Engineer: The target is uracil-DNA glycosylase from Christiangramia forsetii: MNVRIDQSWKNKLDNEFEKEYFENLITYIKDEYSEHKCFPPGNEIFAAFDYSSFEDTKVVILGQDPYHGIGQANGLCFSVKDGVAFPPSLINIFKEIESDLNKPIPSTGNLERWANQGVLLLNATLSVRAHQAGSHQNKGWETFTDQVIRIVSETKENVVFLLWGGYAKKKTKLIDNSKHLILTSGHPSPLSANRGYWFGNKHFSKTNEYLKSQGEQPIEW

The starting design is an 84-residue minibinder: QEVPGGYLDFDQLVKFFMMVRPPDADEEELRPVLIEMAAKNGFDANRISYNELIVLLRVVQAEMGINDKQDFDNAREFIKKYAQ

How does it sit on the target?

Analyst: Every structure and binding effect here is computed rather than measured. In a binder loop, Pro23 rests on target Tyr67, Asp24 hydrogen-bonds to target Ser89 and Ser189, and Asp26 bonds to the backbone of target Gly166 and Tyr167. On the binder's second helix, Glu28 pairs with target Lys170, and Glu29 bonds to target His187 and Ser192. Binder Glu36 and Glu63 form salt bridges with target Arg195, while the third helix covers target Pro88 and Leu191.

Engineer: Can I order Glu28Arg, Glu36Gly and Glu63Trp together without worrying about losing binding?

Analyst: No, predicted binding drops sharply. All three binder glutamates originally pair with positive target residues, Lys170 or Arg195. The variant cannot be placed reliably, so its contacts are unknown, but losing those charge pairs is a plausible cause. The starting design stays.

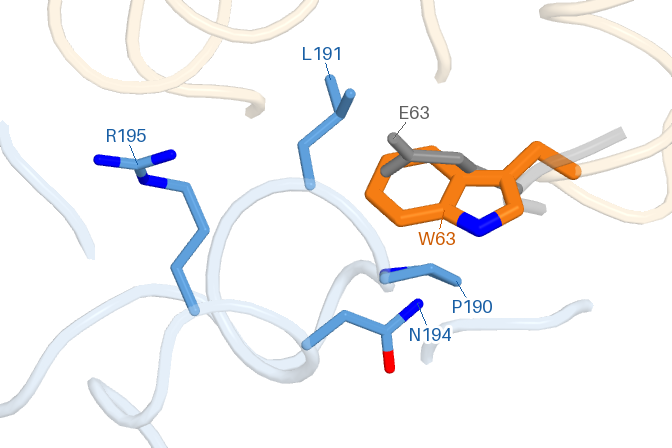
Binder Glu63Trp near target Pro190, Leu191, Asn194 and Arg195, with the old side chain gray, the new one orange and target residues blue. Here and below, any dashes link polar atoms that lie close in one sampled model; a bond that most other predictions lack is treated as absent in the text.

Engineer: True or false: with Ala25Val, the binder no longer binds as well as the starting design.

Analyst: False; it is predicted to bind better. Alanine and valine at this loop position both only graze target Gln64 and His187, so the contacts don't explain the gain. Val25 carries forward.

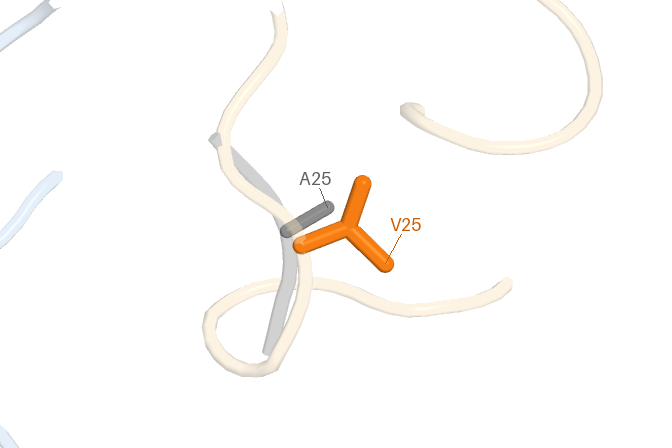
Binder Ala25Val, with no target residue close enough to draw.

Engineer: What's the likely effect of adding Glu29Lys, Leu30Trp and Glu63Ala?

Analyst: A large predicted loss in binding. Beforehand, binder Glu29 bonds to target His187 and Ser192, Leu30 brushes target Leu191, and Glu63 pairs with target Arg195. No dependable arrangement emerges afterward. Charge reversal, added bulk and the missing salt bridge could each contribute, and none of the substitutions is kept.

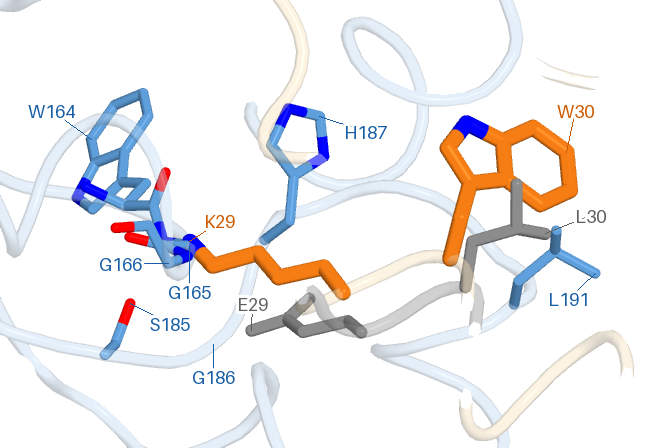
Binder Glu29Lys and Leu30Trp, overlaid on the earlier pose, near target Gly186, His187 and Leu191.

Engineer: I was wondering whether Val60Met makes this a weaker binder.

Analyst: Yes, a much weaker one in the predictions. Val60, on the binder's third helix, hardly reaches target Leu191, whereas methionine lies against it. However, binder Asp24 loses its packing with target Pro88, and binder Glu29 with target Gly186. The longer side chain may nudge the binder out of position, so valine stays.

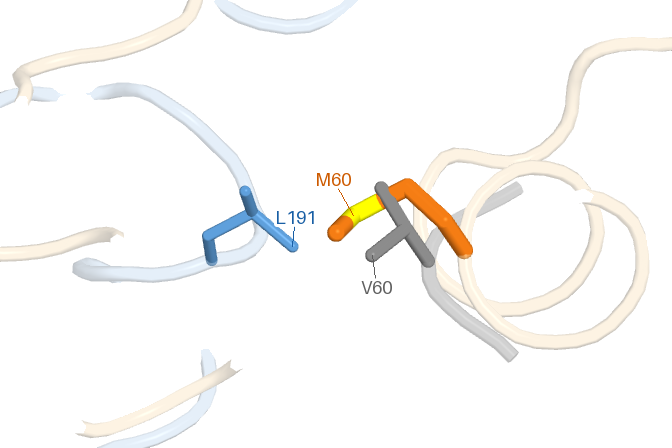
Binder Val60Met beside target Leu191.

Engineer: I am working through a panel of designs: do Pro22Gly, Pro23Ser and Asp24Glu make the binder stick better?

Analyst: Yes, they improve predicted binding. Binder position 22 trades contact with target Ala133 for a backbone hydrogen bond to target Gln64, and Ser23 still rests on target Tyr67. Glu24 keeps the aspartate's bonds, adds one to Tyr67, and gains packing against Tyr67 and target Ser89. Elsewhere, binder Met19 bonds to Ala133, and binder Val25 engages target Gln64 and Leu191.

Glutamate's extra reach may help, as may a more flexible loop, but their effects aren't separated. All three join Val25 in the best design so far.

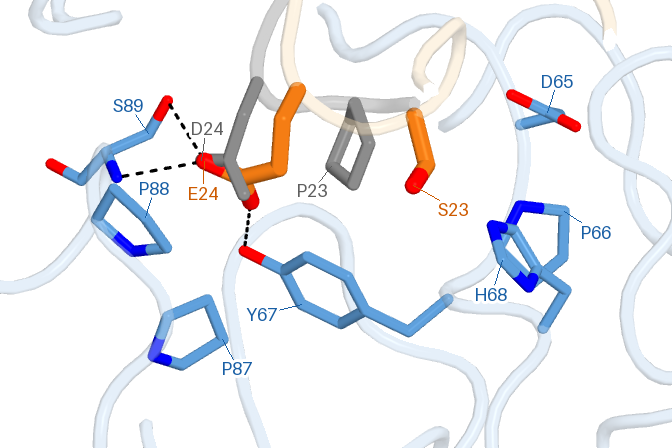
Binder Asp24Glu and Pro23Ser near target Tyr67, Pro88 and Ser89.

Engineer: I need a binder at least as good as that one. Does adding Ser23Pro, Val25Ala and Glu29Phe clear the bar?

Analyst: Yes, and it is predicted to surpass it. Binder Phe29 gives up glutamate's hydrogen bonds and lies against target His187, Ser189, Leu191 and Ser192, a patch that may suit a broad, nonpolar ring. Pro23 keeps contact with target Tyr67, and binder Glu28 gains a salt bridge to target Lys169.

Ala25 loses valine's contacts, the new bonds from binder Met19 and Gly22 disappear, and Glu24 no longer lies against Tyr67. The combination evidently outweighs those losses and becomes the best design so far.

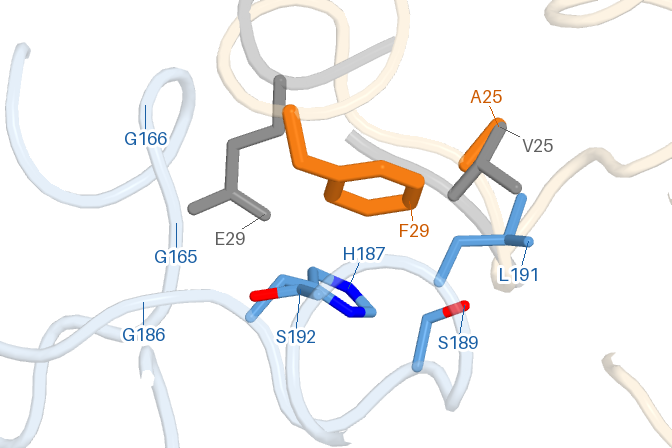
Binder Glu29Phe and Val25Ala near target His187, Ser189, Leu191 and Ser192.

Engineer: Can I order Asp26Tyr, Glu28Arg and Glu36His without risking binding?

Analyst: No, binding is expected to fall steeply. These binder acids engage the target's Gly166 and Tyr167 backbone, Lys169 and Arg195, respectively. The variant's placement is uncertain, but it presumably suffers from losing negative charge opposite a positive surface, and Arg28 could repel Lys169. The acids stay.

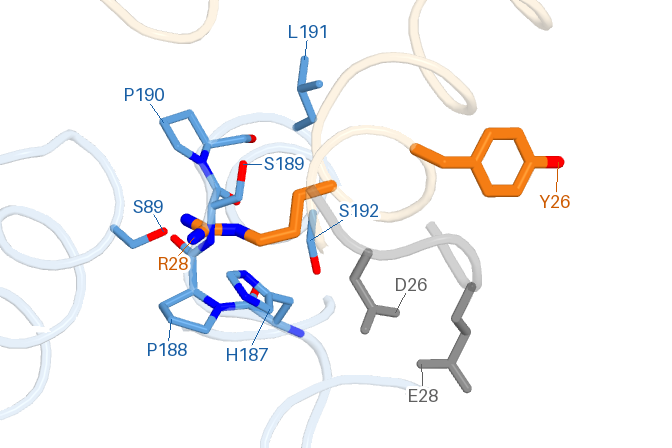
Binder Asp26Tyr and Glu28Arg, overlaid on the earlier pose, with target Ser89, His187, Ser189 and Leu191.

Engineer: True or false: with Pro23Asn, Glu24Gln and Ile66Tyr, it no longer binds as well as the best design so far.

Analyst: True, it is predicted to bind less well. Binder Asn23 adds a bond to the backbone of target Asp65, binder Ala25 gains one to target Gln64, and Tyr66 touches target Pro88 as isoleucine does. Gln24 keeps the bonds to target Ser89 and Ser189, but loses the bond to target Tyr67 and the packing against Pro88 and Ser89. That may be the cost, though no substitution is isolated. None carries forward.

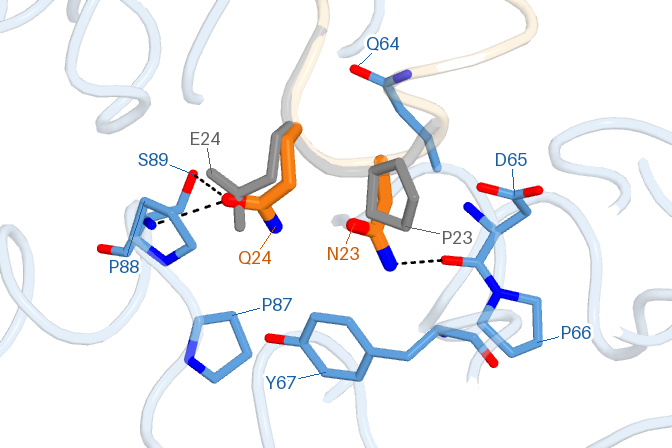
Binder Glu24Gln and Pro23Asn near target Asp65, Tyr67, Pro88 and Ser89.

Engineer: What's the likely effect of Phe29Leu, Val33Asp and Val60Leu?

Analyst: Likely a large loss, with no trustworthy binding position predicted. In the best design so far, binder Phe29 covers the patch around target His187, Val33 leans on target Arg195, and Val60 skims target Leu191. Aspartate might seem a natural partner for arginine, but any benefit fails to rescue this combination. Disrupted nonpolar packing is one possible reason, and the design is dropped.

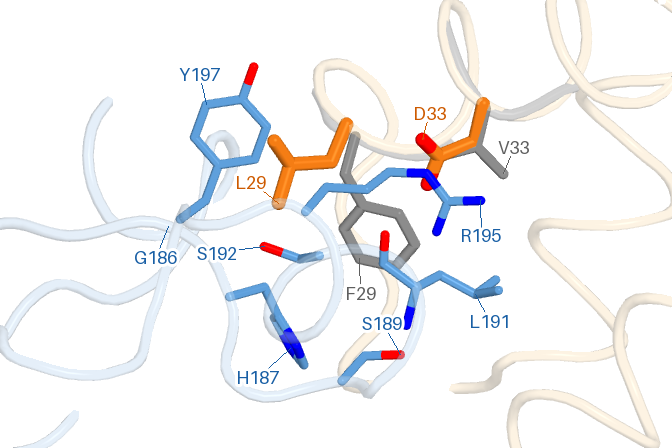
Binder Phe29Leu and Val33Asp, overlaid on the earlier pose, near target His187, Leu191 and Arg195.

Engineer: Might you tell me whether Pro23Ser alone makes a weaker binder?

Analyst: Yes, a weaker binder by prediction. Serine keeps the contact with target Tyr67 and adds hydrogen bonds to the backbone of target Asp65 and Pro66, while binder Glu24 gains packing against Tyr67. Those contacts don't account for a loss. Proline may hold the loop in a useful shape, and new hydrogen bonds often just replace bonds to water. Pro23 stays.

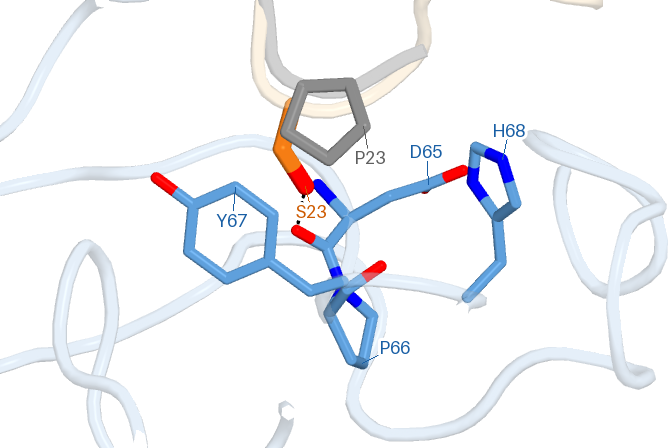
Binder Pro23Ser near target Asp65, Pro66, Tyr67 and His68.

Engineer: In your view, do Glu24Ser, Glu28Val and Phe29Gln make the binder stick better?

Analyst: No, they make predicted binding much worse. With no credible pose, I can only reason from the old contacts. Serine is probably too short to span target Tyr67 and Ser89, valine cannot form a salt bridge with target Lys169, and glutamine lacks the ring that covers target Leu191. The best design so far is unchanged.

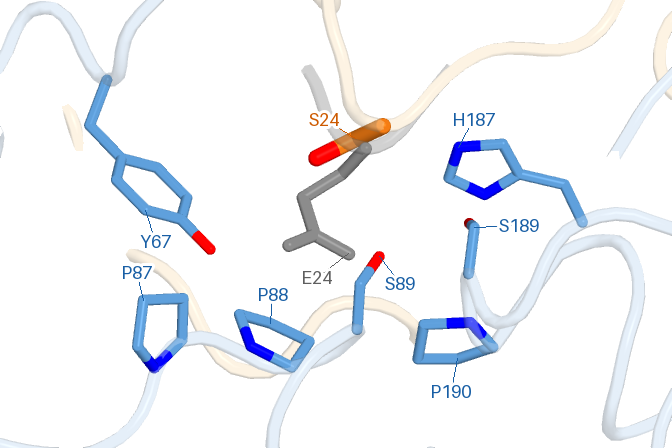
Binder Glu24Ser with target Tyr67, Pro88, Ser89 and Ser189.

Engineer: I need to at least match the best design so far. Does Glu24Tyr clear that bar?

Analyst: No, it is predicted to fall far short. The tyrosine lies against target Tyr67, Pro87 and Pro88, and its backbone still bonds to target Ser189. But glutamate's hydrogen bonds to target Tyr67 and Ser89 vanish. This suggests that aromatic packing cannot replace a well-placed carboxylate here, and Glu24 remains.

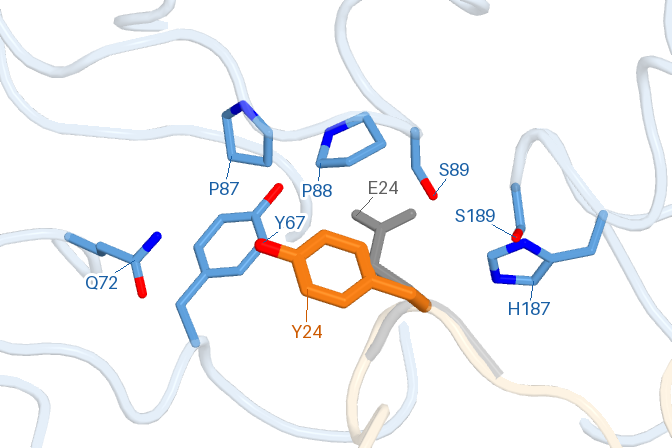
Binder Glu24Tyr near target Tyr67, Pro87, Pro88 and Ser89.

Engineer: Can I order Asp26Leu without worrying about binding?

Analyst: No, computed binding drops a long way. Leucine still touches target His187, but its side chain cannot accept hydrogen bonds from the backbone of target Gly166 and Tyr167. Binder Glu28 also loses its bridge to target Lys169, and binder Met64 leaves target Pro88. New backbone bonds from binder Met19 and Val20 to target Ala133 and His68 don't compensate. Asp26 appears to be an anchor, and it stays.

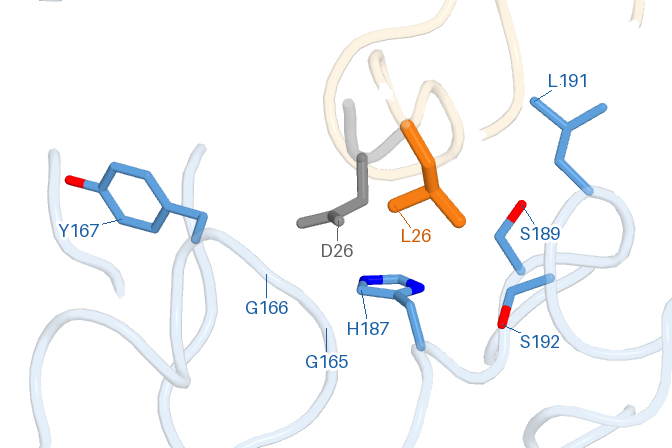
Binder Asp26Leu near target Gly165, Gly166, Tyr167 and His187.

Engineer: True or false: with Glu63Ile, it no longer binds as well as the best design so far.

Analyst: True, it is modelled as binding far less well. Isoleucine keeps contact with target Leu191 and adds target Pro190, and binder Val60 settles against Leu191 too. The salt bridge to target Arg195 is gone, however, and seems to matter more than the added nonpolar contact. Glu63 is retained.

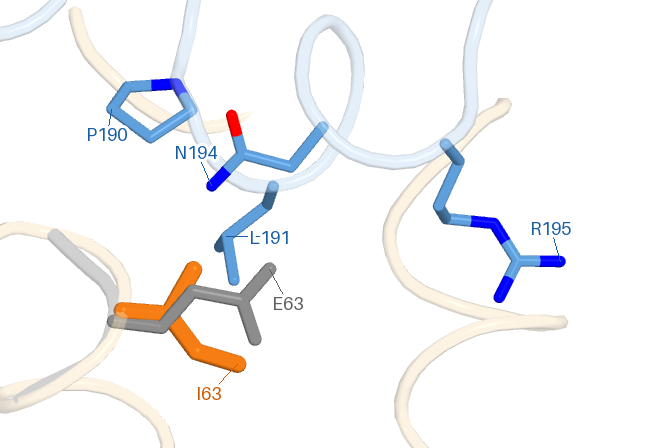
Binder Glu63Ile near target Pro190, Leu191, Asn194 and Arg195.

Engineer: What's the likely effect of Phe29Leu, Val33Pro and Gln70Leu?

Analyst: A large expected loss. Binder Leu29 no longer reaches target Ser189, Pro33 still touches target Arg195, and Leu70, on the fourth helix, mostly loses contact with target His131. Binder Asp26 also loses packing against target Gly165 and His187, and Glu28 its bridge to target Lys169. Proline may distort the second helix, or leucine may cover the patch less well than phenylalanine. The causes can't be separated, and nothing is kept.

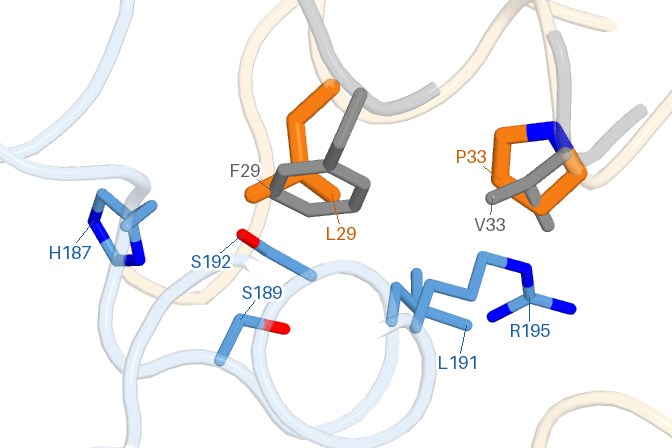
Binder Phe29Leu and Val33Pro near target His187, Leu191, Ser192 and Arg195.

Engineer: I was wondering whether Glu28Leu weakens the binder.

Analyst: Yes, it is predicted to be much weaker. Leucine still sits against target Gly166, but loses the hydrogen bond to that backbone and the salt bridge to target Lys169. Those polar interactions are probably this position's main contribution, so glutamate stays.

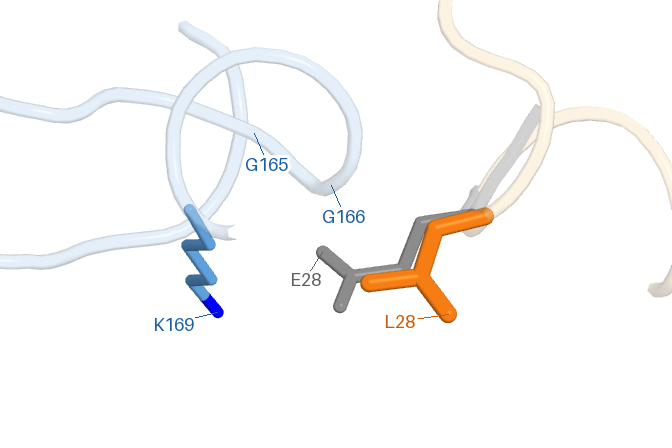
Binder Glu28Leu near target Gly165, Gly166 and Lys169.

Engineer: Which design is best overall?

Analyst: The one carrying Pro22Gly, Asp24Glu and Glu29Phe, with positions 23 and 25 back at their starting residues: QEVPGGYLDFDQLVKFFMMVRGPEADEEFLRPVLIEMAAKNGFDANRISYNELIVLLRVVQAEMGINDKQDFDNAREFIKKYAQ

Its predicted binding is far better than the starting design's, and its interface is modelled with confidence.

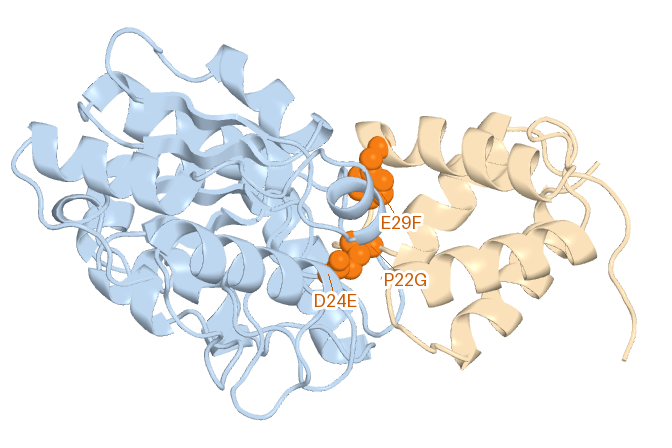
The whole final complex, with the target pale blue, the binder pale orange and side chains that differ from the start as orange spheres.

Engineer: So what does this target want from a binder?

Analyst: The predictions favor well-placed acids around a nonpolar center. Binder Glu24 bonds to target Tyr67 and Ser89, Asp26 to the backbone of target Gly166 and Tyr167, Glu28 to target Lys169, and Glu63 to target Arg195. Single substitutions support each of these. Binder Glu36 also pairs with Arg195, though it is only changed in combinations.

They also favor proline over serine at binder position 23 and, less certainly, an aromatic ring at 29 against target His187 and Leu191. Binder Val33, Met64 and Ile66 supply further nonpolar contact, and position 60 does better with compact valine than with methionine.

They disfavor trading the acids for hydrophobic side chains, and combinations that put positive charge or proline in the second helix fare badly. Extra contacts are a poor guide when they come at the cost of the polar anchors.